The chemical problem at this site on the DUF2513 domain-containing protein from Caballeronia glathei is a mixed surface. Leucine, valine and alanine side chains lie close to aspartates and to a strand and loop rich in hydroxyl and amide groups, so a binder has to cover nonpolar surface without stranding the polar groups beside it. All structures and shifts in binding described here come from computation, and none has been checked by experiment.

Target sequence: MPSNIEKFDNLTARVFASLYEAFPVEKSLQPADFDIGAEAAFNDADAINAPLLKDVEFFASTVRWLASAGYLEFRTESNLGTFYDATLTSKGLEVLKAVPDSLKDSSGRSEKTLGEYLTDSVKAGAVEAMRKGASYALSSGAALAWNAVLTAVR

Starting 70-residue minibinder: SEEEIKVIRKLKLARYIARIKARKQGRKPTFKDVYEVIKDDKIFIKEAIELYQKTGNEALKKIIIAILEQ

The predicted pose of the binder on its target:
């Protein structure tokens, strides 16, 4: 059973890939687009309702956290976990446009941006690559915020 | 289709949330309770009925009836 951090990293990778591919066009983020609650359409049992709501709430919490941390922005959130007019912030874009040295590994020939790496990882279903890429993106964003603080103190 | 699945999912979830809210207030859920939950998602009974008429999807019919008859 995946931990909350593992689920968060996976959703982060998917959200970033989606917004990077759409940038600068704004996009709605819906739980259904991230495989949240797919089985509910085929299952009539009332027992499915509580797990579905929990998963939608986790998705919404993930998106809200990413917005609060400054990676994306959106206009409004619906009661069903849809986030309208979402797009990357300047910080989010800066992180995802970067070409990380760690992704230029043993061959040293990849010039993929982090955003392209996440997009490819999501399309391939490469769960571990998605988690590592998401963790790298969030670490890079934290470093950018720290550097901005140091610059402002000058 | 993917559209049918997304609509069914939204309606089921909206109905469930409306039922929880009504139960916390000690009353029975109504059609309006479901509307208030789902209105910002820009799909409700009229759009759902039109989709049912177009597709014949029985799971969609079921959830529409459940909302209208509660």
């Amino acid at each position: 059973m995946p931990s909350n951090i593992e689920k968060f990293d996976n959703l982060t990778a998917r959200v970033f890939a989606s917004l990077y591919e759409a940038f600068p066009v704004e996009k709605s983020l819906q739980p259904a687009d991230f495989d949240i609650g797919a089985e509910a359409a085929f299952n009539d049992a009332d027992a499915i309702n509580a797990p579905l709501l929990k998963d939608v709430e986790f998705f919404a919490s993930t998106v809200r956290w990413l917005a609060s941390a400054g990676y994306l922005e959106f206009r409004t959130e619906s009661n069903l976990g849809t986030f309208y007019d979402a797009t990357l912030t300047s910080k989010g874009l800066e992180v995802l446009k970067a070409v990380p040295d760690s992704l230029k590994d043993s061959s040293g020939r990849s010039e993929k941006t982090l955003g392209e790496y996440l997009t490819d990882s999501v399309k391939a279903g490469a769960v571990e690559a998605m988690r590592k890429g998401a963790s790298y993106a969030l670490s890079s964003g934290a470093a950018l915020a720290w550097n901005a603080v140091l610059t402002a103190v000058r | 289709s993917e559209e049918e699945i997304k609509v069914i999912r939204k309606l089921k979830l909206a109905r469930y949330i409306a039922r929880i809210k009504a139960r916390k207030q000690g009353r029975k859920p109504t059609f309006k309770d479901v509307y208030e939950v789902i209105k910002d998602d820009k799909i409700f009974i009229k759009e759902a009925i039109e989709l049912y008429q177009k597709t014949g999807n029985e799971a969609l019919k079921k959830i529409i009836i459940a909302i209208l008859e509660q």

In the starting model, the binder's first helix lies along the target's Ala32 to Val56 region, while the end of its second helix and the following loop meet the target's Ser78 to Tyr84. Each trial mutates the binder and is compared with the incumbent, the best design so far.

Trial 1, Lys10→Arg/Asp40→Gln, is strongly disfavored by the calculation. Lys10, in the first helix, hydrogen-bonds to the target's Gln30 and lies against its Leu80, while Asp40, in the loop, rests on the target's Ser78. The variant has no reliable docked model, so its contacts are unknown. A bulkier cation or the lost carboxylate could be responsible.

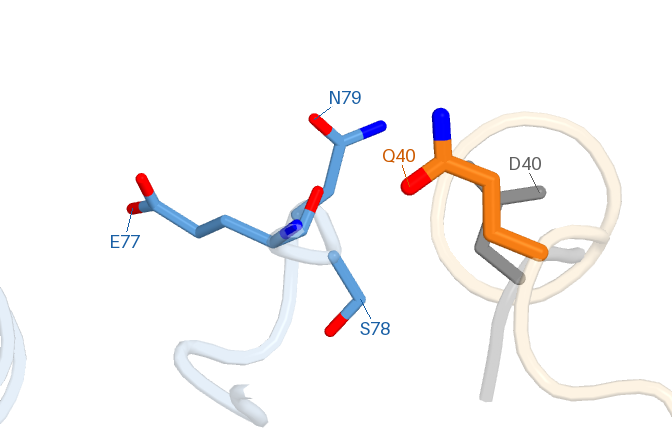
Asp40→Gln near the target's Glu77, Ser78 and Asn79, with the old side chain gray, the new one orange and target residues blue. In every panel, a dashed line is a polar contact in that particular model; the text goes by what most predictions agree on, which may be fewer bonds.

In trial 2, the calculation disfavors Ile17→Met/Ile38→Leu. The isoleucines cover the target's Leu53 and Leu80, respectively. Both replacements remain hydrophobic, so shape may matter here, but the variant cannot be placed with confidence.

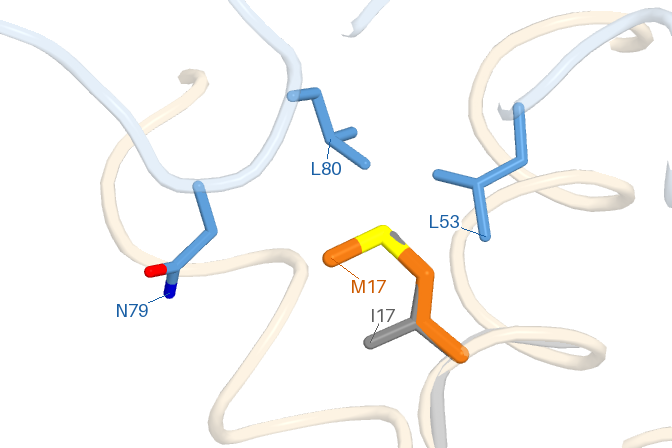
Ile17→Met with the target's Leu53, Asn79 and Leu80.

Trial 3 brings Asp40→Tyr/Asp41→Glu and is disfavored. Asp41 hydrogen-bonds to the target's Ser78 and Thr82. Glutamate keeps the charge but may overreach those hydroxyls, and tyrosine adds a large ring next door. No dependable pose emerges to test either idea.

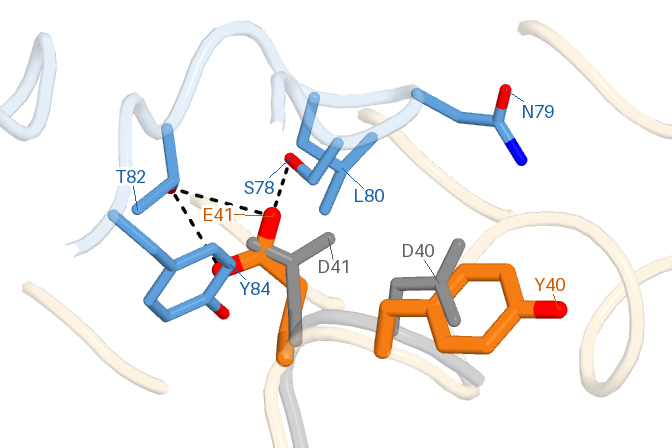
Asp40→Tyr/Asp41→Glu beside the target's Ser78, Asn79, Leu80, Thr82 and Tyr84.

Arg9→Leu/Asp41→Tyr, trial 4, is heavily disfavored. Arg9 lies over the target's Gly37 and Ala38 and hydrogen-bonds to the glycine's backbone. Leucine cannot make that bond, and tyrosine is a poor mimic of the compact Asp41 carboxylate. With the binding mode uncertain, the two effects cannot be separated.

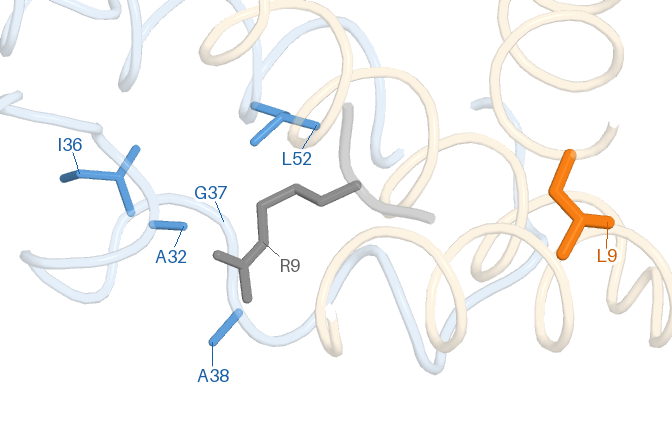
Arg9→Leu, overlaid on the incumbent's pose, near the target's Ala32, Gly37, Ala38 and Leu52.

The calculation strongly disfavors trial 5, Glu36→Phe/Asp41→Leu, and finds no convincing pose. Glu36 bonds to the target's Asn79 through its backbone, which phenylalanine could in principle also do. Leucine has roughly aspartate's shape but cannot accept hydrogen bonds from hydroxyls, making position 41 the likelier cause.

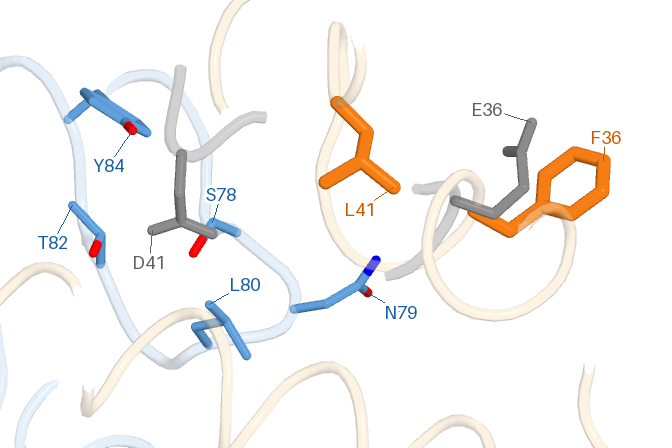
Glu36→Phe/Asp41→Leu, overlaid on the incumbent's pose, with the target's Ser78, Asn79, Leu80 and Thr82.

Trial 6, Lys10→Val/Val37→Leu, is also disfavored by a wide margin. Valine lacks the amine that reaches the target's Gln30, while Val37 engages the target's Asn79 through the main chain. Losing the lysine is a plausible cause, though the variant's placement is unresolved.

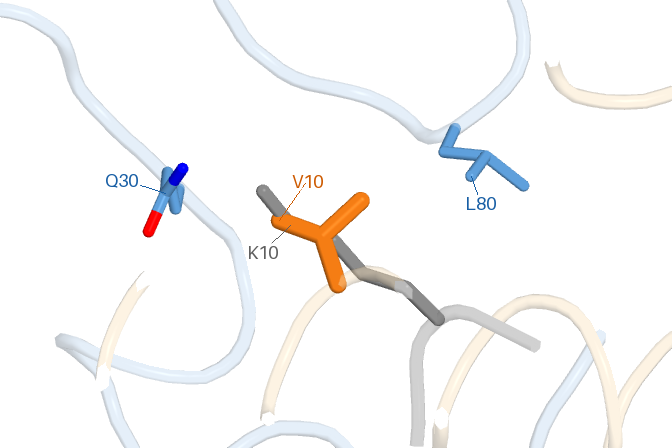
Lys10→Val with the target's Gln30 and Leu80.

With Lys10→Phe/Tyr16→Arg, trial 7 is sharply disfavored. Position 10 again loses its hydrogen-bond donor, and a flexible cation replaces the ring that covers the target's Asn49, Ala50 and Leu53. Either could be costly, and there is no trustworthy complex to inspect.

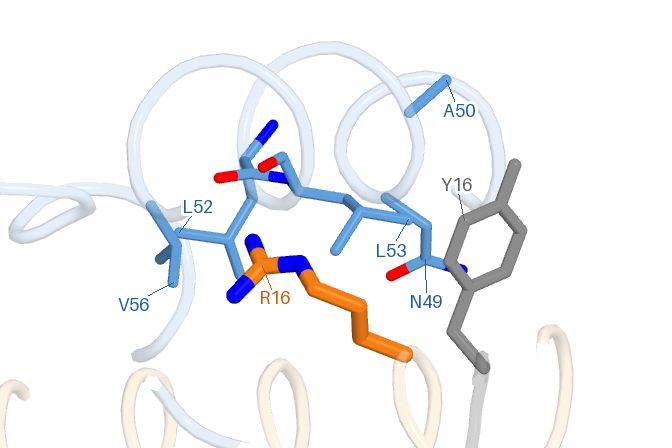
Tyr16→Arg, overlaid on the incumbent's pose, by the target's Asn49, Ala50 and Leu53.

Trial 8, Asp41→Thr/Lys62→Asp, is strongly disfavored and likewise lacks a credible pose. Threonine is polar but uncharged and may not bridge the target's Ser78 and Thr82. Lys62, in the fourth helix, forms a salt bridge with the target's Asp44, which an aspartate would tend to repel.

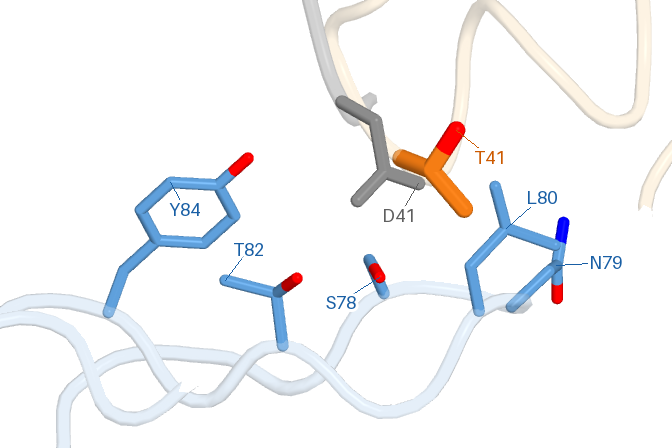
Asp41→Thr, overlaid on the incumbent's pose, near the target's Ser78, Leu80, Thr82 and Tyr84.

The calculation heavily disfavors Ile8→Met/Val37→His in trial 9. Ile8 sits against the target's Ala41, and histidine puts a polar ring where the binder's backbone meets the target's Asn79. The docking is too uncertain to explain the result.

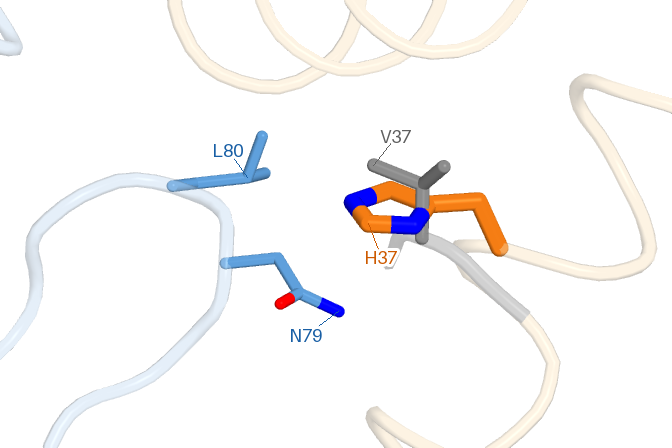
Val37→His, overlaid on the incumbent's pose, with the target's Asn79 and Leu80.

Trial 10, Arg9→Met/Leu13→Met, comes out about even, and the starting design remains the incumbent. Met9 gives up arginine's hydrogen bond but touches the target's Pro31, Ala32, Gly37 and Leu52. Met13 keeps leucine's contacts with the target's Leu52, Val56 and Leu80 and loses Leu53. Position 9 evidently can do without a charge, at least in this pairing.

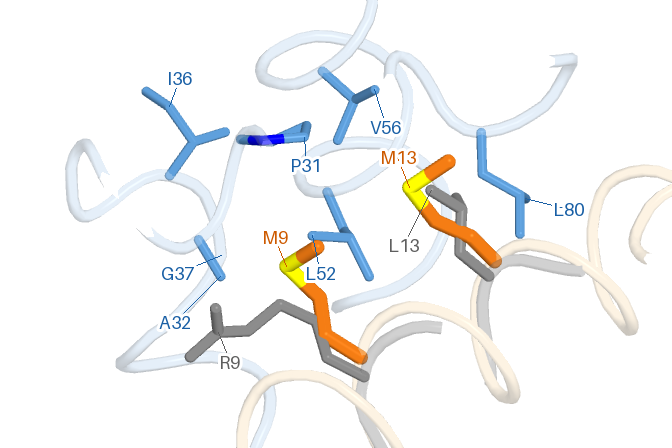
Arg9→Met/Leu13→Met among the target's Pro31, Ala32, Gly37, Leu52, Val56 and Leu80.

Arg9→Val/Ile38→Val, trial 11, is strongly favored by the calculation and becomes the incumbent. In place of arginine's bond to the target's Gly37, Val9 nestles against that glycine and the target's Ala41 and Leu52. Val38, one carbon smaller than isoleucine, still meets the target's Leu80. A compact hydrocarbon at position 9 may suit this nonpolar patch better than a long charged chain, although the gain belongs to the pair.

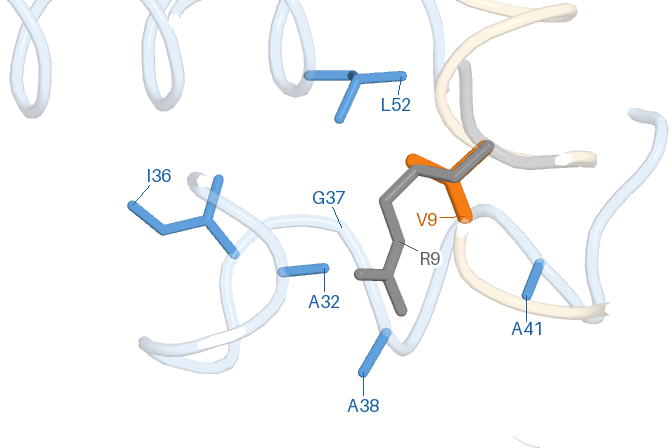
Arg9→Val with the target's Gly37, Ala38, Ala41 and Leu52.

Trial 12, Lys6→Asn/Leu13→Val, is neither favored nor disfavored and is not kept. Asn6 trades a salt bridge with the target's Asp33 for hydrogen bonds to that residue and to the backbone of the target's Ala32. The shorter Val13 retains the target's Leu52 and Leu80 but misses Leu53 and Val56. A gain and a loss may be cancelling.

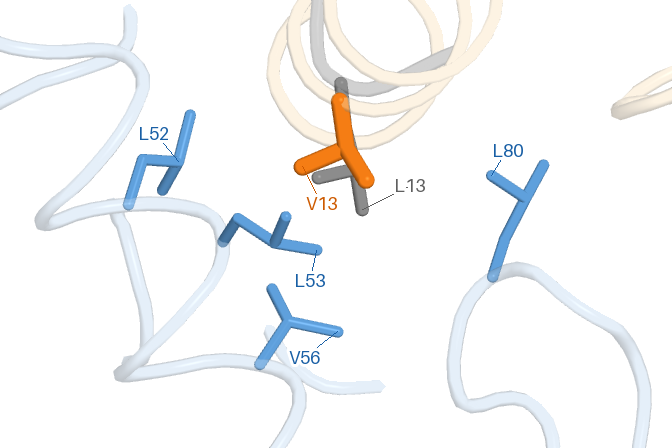
Leu13→Val with the target's Leu52, Leu53, Val56 and Leu80.

In trial 13, Val38→Glu/Phe44→Ile is strongly disfavored. In the incumbent, Val38 and Phe44, from the second and third helices, both press on the target's Leu80. Glu38 only grazes it, and Ile44 makes no consistent contact with the target. Uncovering this leucine while bringing a charge near it probably explains the decline.

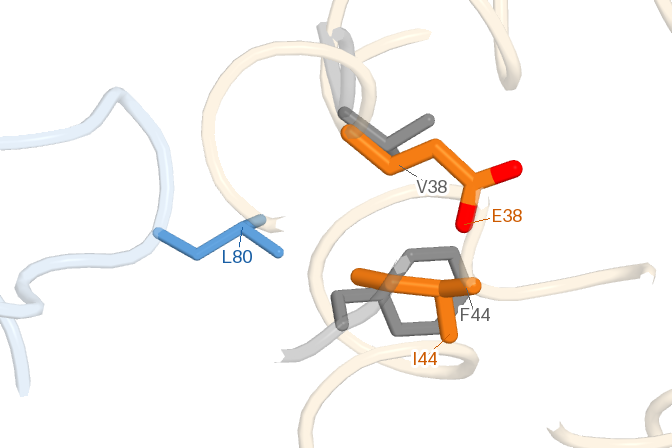
Val38→Glu/Phe44→Ile around the target's Leu80.

Trial 14, Tyr16→Glu/Asp40→Tyr, is disfavored by a large margin. Glu16 gains hydrogen bonds to the backbone of the target's Asn49 and Ala50 but loses the ring's contact with its Leu53. Asp40 in the incumbent hydrogen-bonds to the target's Asn79, whereas Tyr40 finds no lasting partner. The binder's Lys10 and Asp41 also lose their bonds to the target's Thr82, so the new hydrogen bonds apparently fail to repay the losses.

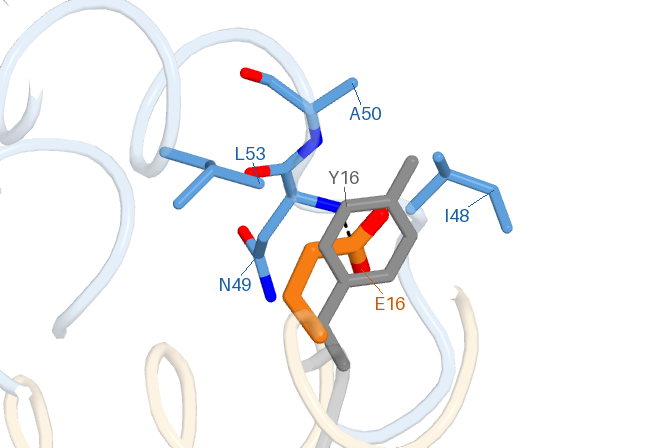
Tyr16→Glu with the target's Ile48, Asn49, Ala50 and Leu53.

The calculation strongly disfavors trial 15, Lys12→Ala/Lys42→Pro. Lys12 bonds to the backbone of the target's Ala40 and Asn43 and pairs with its Asp44, while alanine scarcely reaches the surface. The binder's Arg15 picks up Asp44 without rescuing the design. Pro42 rests on the target's Tyr84 but, lacking an amide hydrogen, loses the backbone bond that Lys42 makes to it.

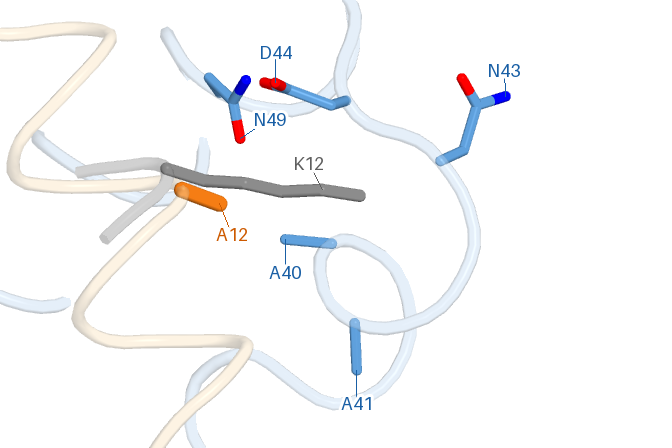
Lys12→Ala near the target's Ala40, Asn43, Asp44 and Asn49.

Trial 16, Lys6→Asn/Ile8→Met, is favored and becomes the incumbent. Asn6 replaces the salt bridge to the target's Asp33 with a hydrogen bond and touches its Gln30. Ile8 has no stable target contact in the previous incumbent, whereas the longer Met8 reaches the target's Ala41 and Phe42. That added nonpolar contact is a reasonable explanation, but neither mutation is tested alone. Methionine's acceptance here also casts suspicion on His37 in trial 9.

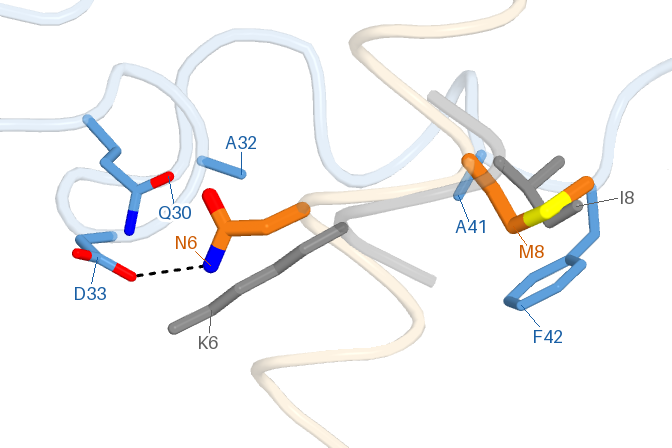
Lys6→Asn/Ile8→Met with the target's Gln30, Ala32, Asp33, Ala41 and Phe42.

Lys42→Pro/Ile43→Leu, trial 17, leaves the prediction essentially unchanged, so the incumbent stays. Pro42 again swaps a backbone bond for packing on the target's Tyr84, while Leu43 reproduces isoleucine's contacts with that tyrosine and the target's Gln30. Since proline is tolerated here, the loss of Lys12 is the likelier culprit in trial 15.

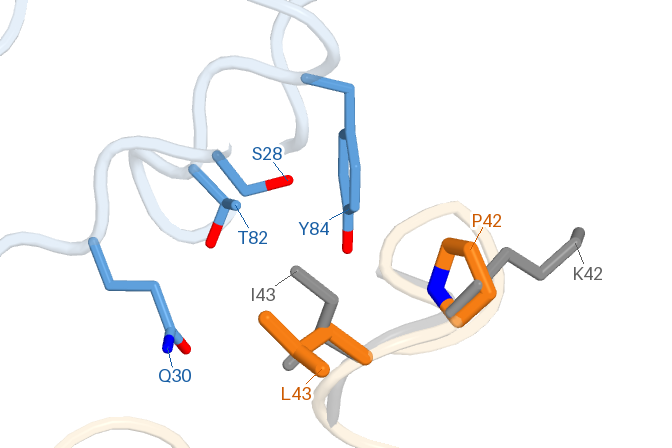
Lys42→Pro/Ile43→Leu beside the target's Ser28, Gln30, Thr82 and Tyr84.

The best design overall is that of trial 16, carrying Lys6→Asn/Ile8→Met/Arg9→Val/Ile38→Val. The calculation strongly favors it over the start and models its interface with confidence.

Final sequence: SEEEINVMVKLKLARYIARIKARKQGRKPTFKDVYEVVKDDKIFIKEAIELYQKTGNEALKKIIIAILEQ

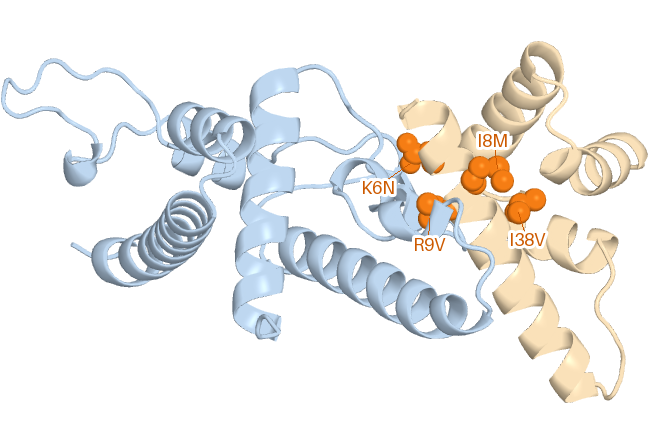
The final complex, with the target pale blue, the binder pale orange and side chains that differ from the start as orange spheres.

For this target, the predictions favor a first helix that presents nonpolar side chains with well-placed polar ones alongside, bearing in mind that every inference rests on paired mutations. The preferred set has methionine at binder position 8 against the target's Ala41 and Phe42, and a small hydrophobe at 9 over its Gly37. An aliphatic residue at 13, where size seems negotiable, joins Ile17 and the Tyr16 ring in covering the target's Leu52, Leu53 and Val56 region. On the polar side, they favor keeping Lys10 for the target's Gln30 and Thr82 and Lys12 for its Asp44, while asparagine at 6 can serve its Asp33.

Across the rest of the site, they favor nonpolar cover for the target's Leu80, with valine at binder position 38 and phenylalanine retained at 44. Short carboxylates at 40 and 41 suit the target's Ser78, Asn79, Thr82 and Tyr84, and positions 42 and 43 allow some latitude. The changes to avoid, on these predictions, are replacing either aspartate or the lysines at 10 and 12, putting a charge at 16 or 38, and placing an acid opposite the target's Asp44.